# Nanobody mutations against a Stage 0 sporulation protein A homolog

The target was the Stage 0 sporulation protein A homolog from Eubacteriales.

Target sequence, possibly a single domain of the protein: MMKMIAVDNRPDRLTELADCLRRAFPEAEIEAFIDPGLAVQYSFKNQVDIAFTEHSMRRLDGIQVAEGIHFFRPETMIYLLTDAGVPVRKVTHKEVAGSFTRPLDAADIRKKVLYDHELWERKLRAKHTFFPSNTRSRRSEL

Starting nanobody, numbered sequentially rather than by an antibody scheme: QVQLVESGGGLVQAGGSLRLSCAASGSISSIKLTGWYRQAPGKQRELVAAIFRGDEKFYADSVKGRFTLSRDNAKNTVYLQMNSLKPEDTAVYYCNVYADGHYWGQGTQVTVSS

Structure prediction before any mutation:
């Protein structure tokens, strides 16, 4: 079962994102977060395969959410959500697998995410990232 | 290319306070996060607190309200002020810096006696 999180500090956008993800991935478990700090905290204690976060938020923006999730879960694929007109440089980061511009399209998200997921898993198998005392990069694989 | 020097650990009575320091040196041009982890005997290493480059701070639930992060950018040093210490806080505390990769300190022992 693929585990996904959705992060947006605006309730209307978070609902739209969660609904879009349920259409794109009816087989996935989806946890939605209004508070970006709680989303990062969730990723520390829980498996997260894929995260979708709004780019522009107060306190923690989407890049900081991606950095925090990656810090705890380097194997998590992370996507930014943006409005039209956001420059590519603002959504191209080491911790981020890609981005989607609103309005969101479930078929487009499914297609890109499934393609990226295969490549991302190959990349992770070629590289291991550990904390010194943490014996898992993925618990089922160690 | 990054070295971390942890200090400030020791033995303290329950209810007491300690301040841990993590000083970074070397090639640290783009620190994204600095964190404190701890590992008690027989337990997995756990995150205690982290500070983002924008000064937003994250605390584990077990230490929230008792521990406080601060940063001195001129010294490339992050401090963990630990108040109201409990025997359950006894552990080796490790500093971790995330930049172009992860860098770990050697650890400093904190022992809280009853």
């Amino acid at each position: 079962m693929m585990k996904m999180i959705a992060v947006d500090n605006r309730p209307d956008r978070l609902t739209e994102l969660a609904d879009c993800l349920r259409r794109a991935f009816p087989e996935a478990e989806i946890e939605a977060f209004i508070d970006p700090g709680l989303a990062v905290q969730y990723s520390f204690k829980n498996q997260v395969d894929i995260a979708f976060t709004e780019h522009s938020m107060r306190r923690l923006d989407g890049i900081q959410v991606a950095e925090g999730i990656h810090f705890f879960r380097p194997e998590t694929m992370i996507y930014l959500l943006t409005d039209a007109g956001v420059p590519v440089r603002k959504v191209t980061h080491k911790e981020v697998a890609g981005s989607f511009t609103r309005p969101l399209d479930a078929a487009d998200i499914r297609k890109k995410v499934l393609y990226d997921h295969e490549l991302w898993e190959r990349k992770l198998r070629a590289k291991h990232t550990f904390f010194p005392s943490n014996t898992r990069s993925r618990r089922s694989e160690l | 290319q990054v070295q971390l020097v942890e200090s400030g650990g020791g033995l303290v009575q329950a209810g007491g306070s300690l301040r841990l320091s993590c000083a970074a040196s070397g090639s640290i041009s783009s620190i994204k996060l600095t964190g404190w982890y701890r590992q008690a005997p027989g337990k997995q290493r756990e995150l205690v607190a982290a500070i983002f480059r924008g000064d937003e701070k994250f605390y584990a639930d077990s230490v929230k309200g008792r521990f406080t992060l601060s940063r001195d950018n001129a010294k490339n040093t992050v401090y963990l002020q630990m108040n109201s210490l409990k025997p359950e806080d006894t552990a080796v505390y490790y500093c971790n810096v995330y930049a172009d990769g992860h860098y770990w300190g050697q650890g400093t022992q904190v022992t809280v006696s009853s």

All structures and outcomes here were computed predictions, and none was confirmed by experiment.

## CDR2 and its pairing with CDR3

Round 1 introduced Glu56→Pro/Tyr98→Phe, in CDR2 and CDR3, and ranked far lower than the starting design, which remained the incumbent. Glu56 had formed a salt bridge with target Arg59 and rested on Leu60, while Tyr98 had hydrogen-bonded to target His70 and Glu95 and lain against Phe71. The variant could not be placed reliably on the target. Proline may have distorted CDR2, but the two mutations were not separated.

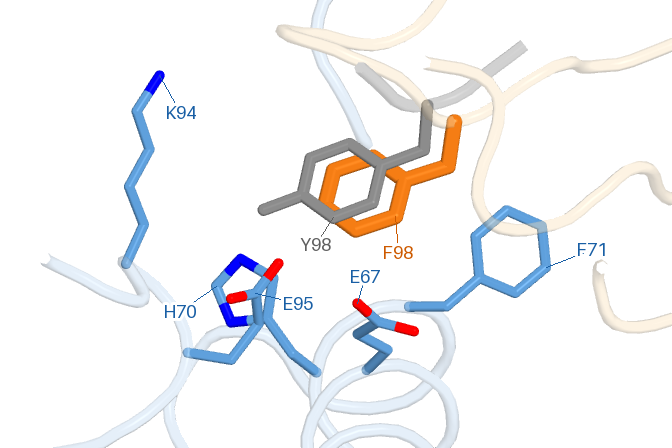
Tyr98→Phe, with the old side chain in gray, the new one in orange, and target Glu67, His70, Phe71, Lys94 and Glu95 in blue. Each close-up shows one of several predicted models, with close polar atoms joined by dashes; only those that persist from model to model count as bonds in the text.

In round 2, Ala50→Glu in CDR2 was predicted to be very harmful. Ala50 had made no consistent contact, and the glutamate variant had no dependable binding mode. The position lay near target Phe71 and Phe72, so a larger, charged side chain probably found neither room nor a polar partner there.

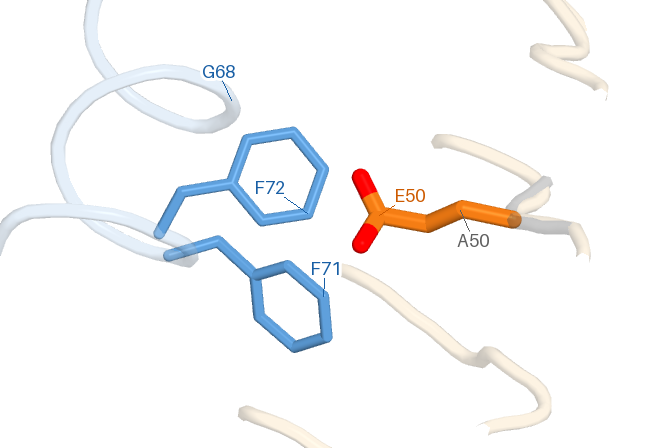
Ala50→Glu overlaid on the earlier design's pose, with target Gly68, Phe71 and Phe72.

Glu56→Met, in round 3, ranked about level with the incumbent and was not kept. Methionine gave up the salt bridge to target Arg59, stayed against Leu60 and reached Gly37 as the nanobody shifted. Either the salt bridge contributed little, as is common for exposed charge pairs, or the new nonpolar contact made up for it.

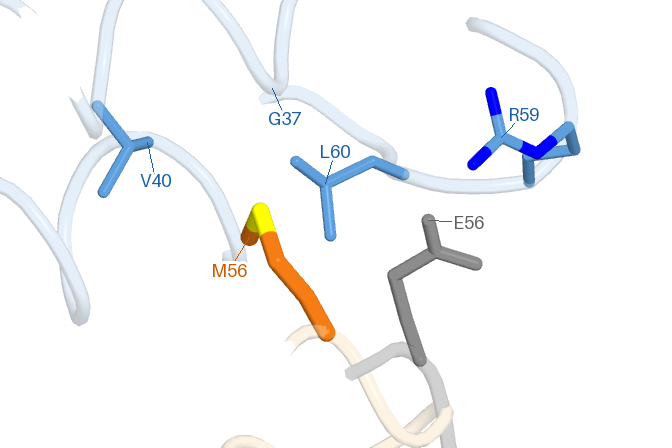
Glu56→Met beside target Gly37, Val40, Arg59 and Leu60.

## CDR3 around target Phe71

Round 4 made the CDR3 mutation Asn96→Lys, which outperformed the starting design in silico and became the incumbent. Asparagine had only grazed target Phe71, whereas lysine lay along that residue and hydrogen-bonded to its backbone. Binder His102 also gained contact with target His70. Lysine seemed to suit the site because its long hydrocarbon stem could cover a ring while its amine reached a backbone carbonyl.

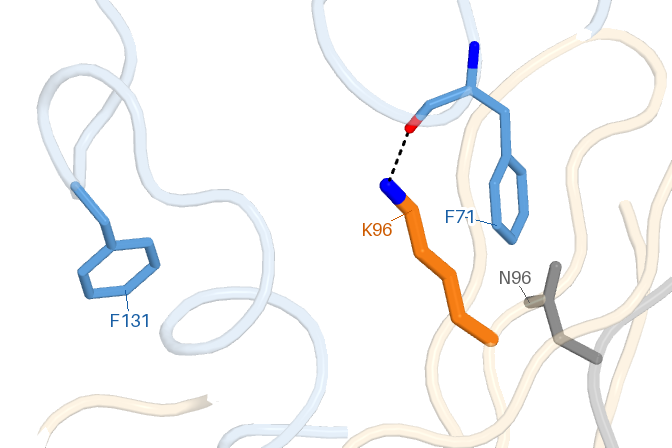
Asn96→Lys with target Phe71 and Phe131.

His102→Phe, further along CDR3, was predicted to bind better in round 5 and was carried forward with Lys96. Phenylalanine kept histidine's contacts with target His70 and Phe71 and extended to Pro74, while framework Ala60 came against target Phe44. A fully nonpolar ring was plausibly a closer match for this patch of aromatic and proline rings.

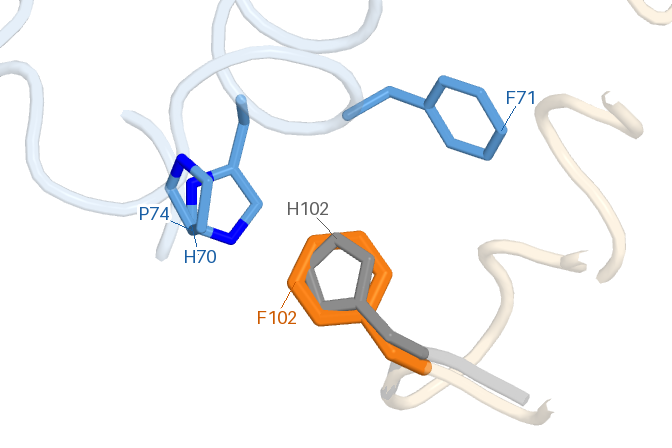
His102→Phe alongside target His70, Phe71 and Pro74.

Round 6 changed both positions with Lys96→Asn/Phe102→Asn and underperformed the incumbent in silico by a wide margin. Asn96 still touched target Phe71 but lacked the backbone hydrogen bond. Asn102 left target His70 and Pro74 and only brushed Phe71. Elsewhere, binder Leu33 lost target Glu67 and Gly68, and binder Phe52 lost target Gln64, although binder Phe58 gained target Phe44. The short amides apparently could not cover the same surface.

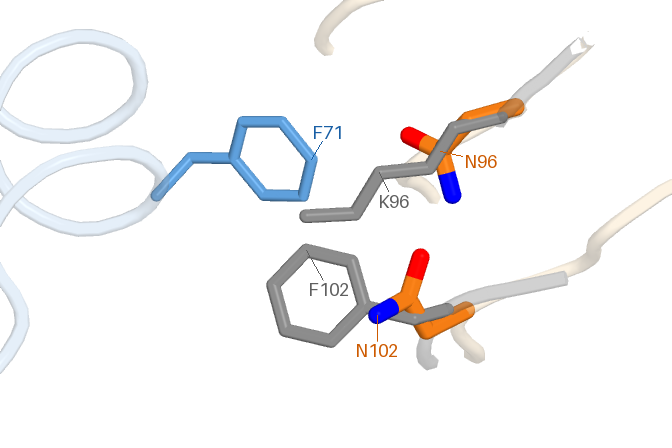
Lys96→Asn/Phe102→Asn around target Phe71, with the old binder superimposed on the new pose.

## The CDRs across the target's helices

Round 7 combined Leu33→Arg/Tyr98→Ile, in CDR1 and CDR3, and was predicted to bind much worse. Leu33 had sat against target Glu67, Gly68 and Phe71, and Tyr98 had contacted target Glu67, His70 and Phe71 while hydrogen-bonding to Glu95. No trustworthy arrangement emerged for the variant. A long, charged arginine may have been hard to fit against the helix, though its effect was not isolated.

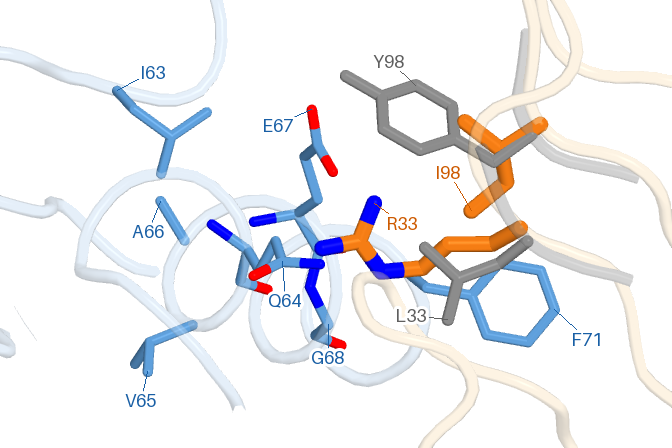
Leu33→Arg/Tyr98→Ile overlaid on the earlier design's pose, with target Ile63 through Gly68 and Phe71.

With Glu56→Leu/Lys96→Asn, round 8 ranked lower than the incumbent. Leu56 kept contact with target Leu60 but could not pair with Arg59, and Asn96 lost the hydrogen bond and most of the contact with target Phe71. Binder Tyr37 and Phe58 also parted from target Phe71 and Gly37, respectively. Since replacing Glu56 had been tolerated in round 3 and Lys96 had helped in round 4, losing the lysine was the likelier cause.

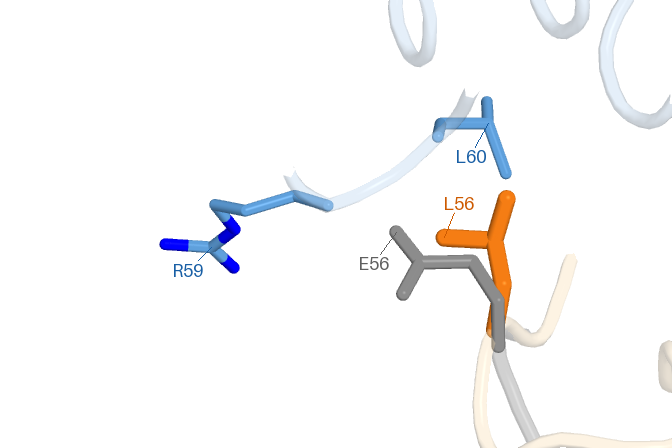
Glu56→Leu next to target Arg59 and Leu60.

Round 9 repeated Ala50→Glu, now alongside Lys96 and Phe102, and ranked far lower. In this incumbent Ala50 rested directly on target Phe72, and glutamate again left the complex without a reliable geometry. The same result in two backgrounds suggested that this aromatic surface could not accommodate glutamate's charge, its bulk, or both.

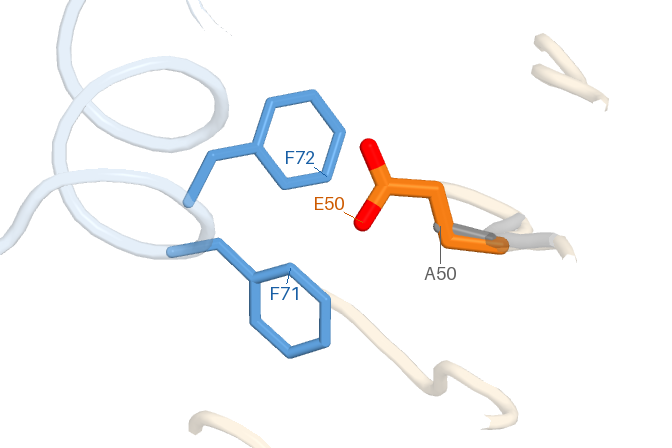
Ala50→Glu superimposed on the earlier design's pose, near target Phe71 and Phe72.

The CDR3 mutation Phe102→Asp was predicted to be harmful in round 10. Where the ring had covered target His70, Phe71 and Pro74, aspartate made no lasting contact. A short carboxylate generally prefers water to a nonpolar surface, which probably explained why it left this patch uncovered.

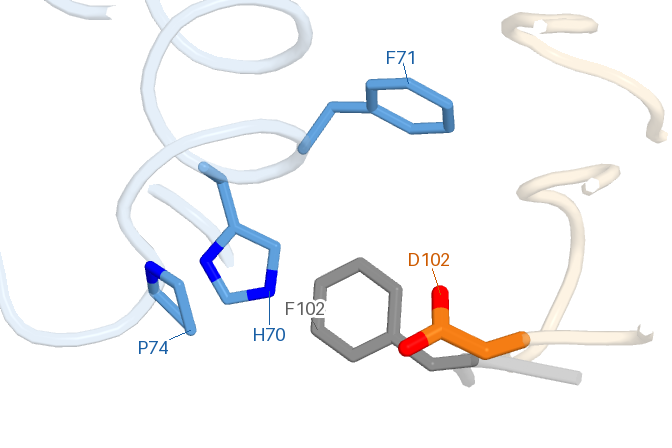
Phe102→Asp with target His70, Phe71 and Pro74.

In round 11, Phe58→Ser in CDR2 underperformed in silico. Phe58 had spanned Gly37, Val40 and Gln41, on a different target helix from the one bearing Phe71, and serine retained only a glancing contact with Gln41. The small polar side chain seemed unable to replace a broad ring lying across a helical turn.

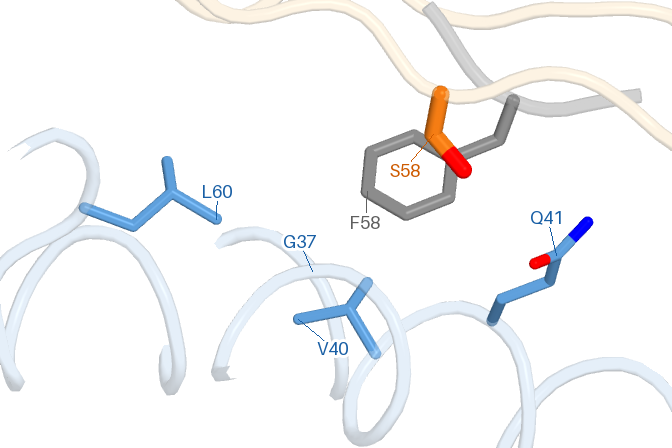
Phe58→Ser facing target Gly37, Val40, Gln41 and Leu60.

Round 12 tested Lys96→Met in CDR3, and the variant was predicted to bind far worse. Methionine still lay against target Phe71 but could not hydrogen-bond to its backbone. Binder Leu33 lost target Glu67 and Gly68, and binder Ala50 lost target Phe72, while binder Trp104 picked up target Arg136. Because methionine roughly mimics lysine's stem, the result suggested that the amine mattered, perhaps by helping to seat the neighbouring loops.

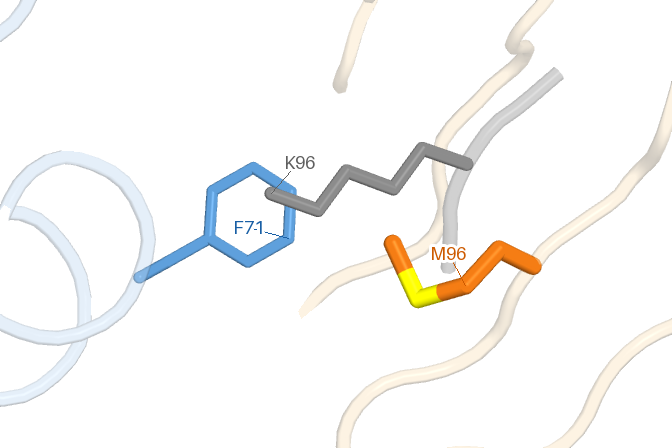
Lys96→Met beside target Phe71.

## CDR1 and CDR2 near target Gln64 and Gly68

Round 13 introduced Leu33→Ala/Phe52→Leu, in CDR1 and CDR2, which ranked higher and joined Lys96 and Phe102 in a new incumbent. Ala33 kept target Phe71 but released Glu67 and Gly68. Leu52 kept target Gly68 but released Val40, Leu60 and Gln64. Binder Arg53 gained packing against target Glu67, binder Phe58 lost target Gly37, and framework Lys64 approached the like charge of target Lys45.

These mostly reduced contacts did not readily explain the gain. Smaller side chains may have let the loops settle more comfortably on the helix, but neither mutation could be credited alone.

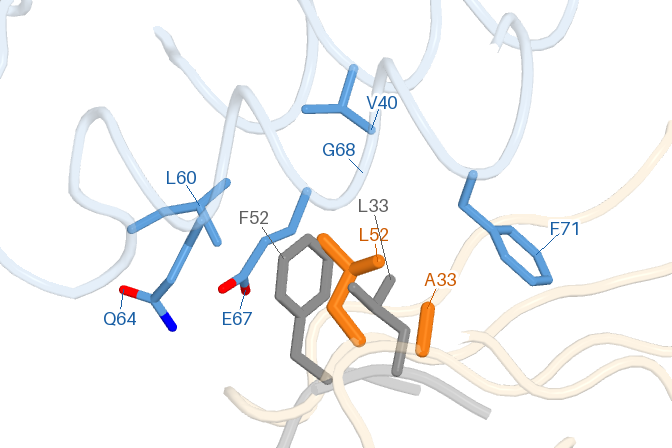
Leu33→Ala/Phe52→Leu with target Val40, Leu60, Gln64, Glu67, Gly68 and Phe71.

Gly54→Ala in CDR2 was predicted to be harmless in round 14, but it brought no advantage and was not adopted. Glycine had skimmed target Gln64, and alanine added only faint contacts with Arg59 and Leu60. There appeared to be room for a methyl group, but little for it to grip.

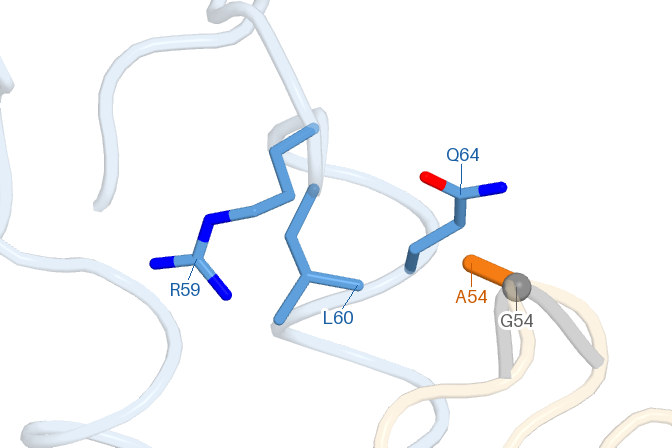
Gly54→Ala near target Arg59, Leu60 and Gln64.

## The surface around target Glu67, His70 and Glu95

Round 15 made the CDR3 mutation Phe102→Met and ranked about the same as the incumbent, so phenylalanine stayed. Methionine held on to target His70 and Phe71 without reaching Pro74. Taken with the histidine and aspartate results, this suggested that the position called for a sizeable hydrophobic side chain, and that neither an aromatic ring nor the Pro74 contact was essential.

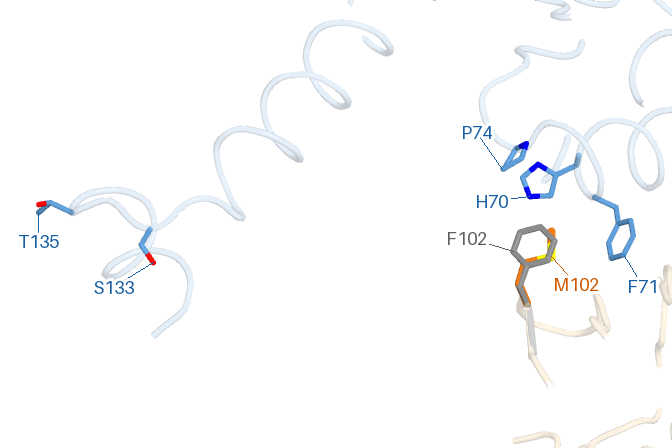
Phe102→Met with target His70, Phe71, Pro74, Ser133 and Thr135.

In round 16, Arg53→Val in CDR2 was predicted to bind worse. Arginine had stretched along target Gln64 and Glu67 and formed a salt bridge with the latter, whereas valine had no stable contact. Valine lacks both the reach and the positive charge, and either could have mattered opposite this acidic residue.

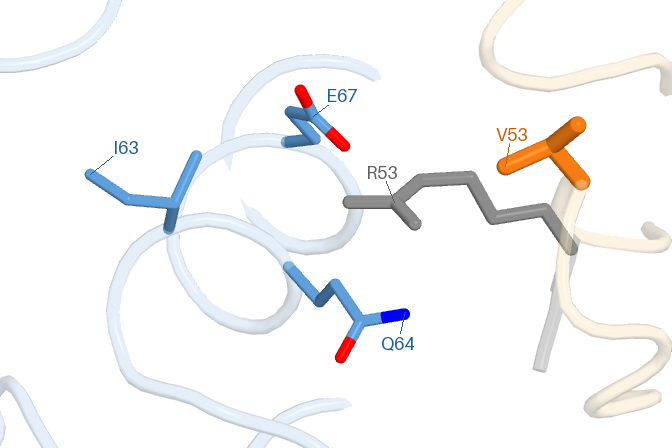
Arg53→Val opposite target Ile63, Gln64 and Glu67.

The CDR3 pair Lys96→Arg/Tyr98→Asn underperformed the incumbent in silico in round 17. Arg96 stayed against target Phe71 but, despite its positive charge, did not reproduce the backbone hydrogen bond. Asn98 kept contact with target Phe71 and a hydrogen bond to Glu95 while losing His70. Binder Asp100 also lost its backbone hydrogen bond to target Lys94. Arginine's broad tip may have fitted less well than lysine's amine, though this round alone could not assign the loss.

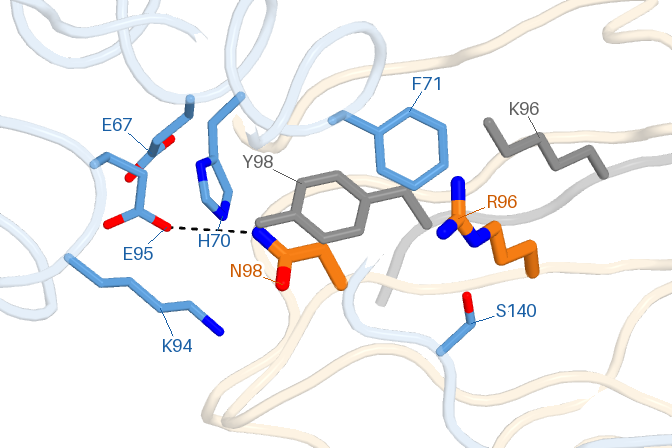
Lys96→Arg/Tyr98→Asn with target Glu67, His70, Phe71, Lys94, Glu95 and Ser140.

Round 18 tested Tyr98→Ala by itself and was predicted to bind about as well as the incumbent, which stayed in place. Alanine touched only target Phe71, giving up His70 and the hydrogen bond to Glu95. The tyrosine's contacts therefore seemed dispensable in this background. By inference, the partner mutations became the stronger suspects in rounds 1, 7 and 17, although those rounds had put other residues at position 98.

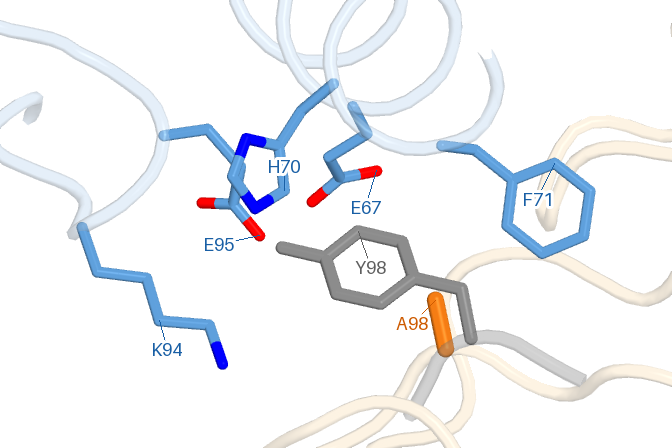
Tyr98→Ala among target Glu67, His70, Phe71, Lys94 and Glu95.

## The whole interface

The best design was the incumbent from round 13, which carried Leu33→Ala/Phe52→Leu/Asn96→Lys/His102→Phe. It ranked far higher than the starting nanobody, and its interface was predicted with confidence.

Final sequence: QVQLVESGGGLVQAGGSLRLSCAASGSISSIKATGWYRQAPGKQRELVAAILRGDEKFYADSVKGRFTLSRDNAKNTVYLQMNSLKPEDTAVYYCKVYADGFYWGQGTQVTVSS

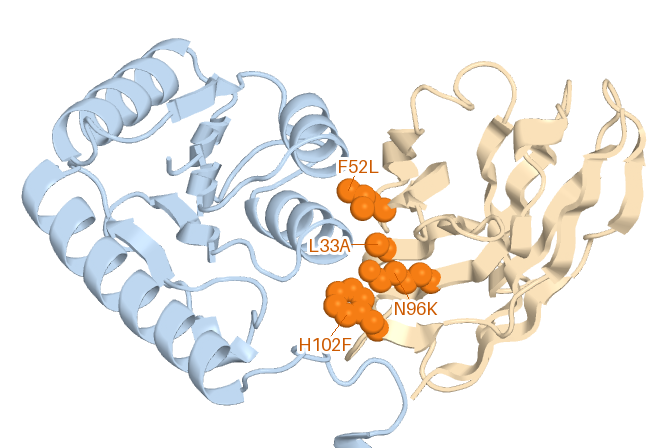
The final complex, with the target in pale blue, the binder in pale orange and the side chains that differ from the start as orange spheres.

The modelled interface centred on target Phe71, which was surrounded by binder Ala33, Ala50, Lys96, Tyr98 and Phe102. Next to it, target Phe72 met binder Leu47, Ala50 and Phe58. Salt bridges flanked this aromatic core, joining binder Lys32 to target Glu95, Arg53 to target Glu67, Asp61 to target Lys45 and Asp100 to target Arg139. Of these, only the Arg53 pairing was probed by mutation.

In the binder's CDR3, the predictions favored lysine at 96, able both to lie on target Phe71 and to hydrogen-bond to its backbone, and a large hydrophobic residue such as phenylalanine or methionine at 102. In CDR2 they favored a long, positive side chain at 53, a broad ring at 58 and the small alanine at 50. Alanine at 33 and leucine at 52 were preferred as a pair over their bulkier predecessors. Positions 54, 56 and 98 each tolerated a single substitution, even where it removed a salt bridge or hydrogen bond. The predictions argued against acidic residues at 50 or 102, against shortening Arg53 or Phe58, and against replacements for Lys96 that kept its packing but lost its hydrogen bond.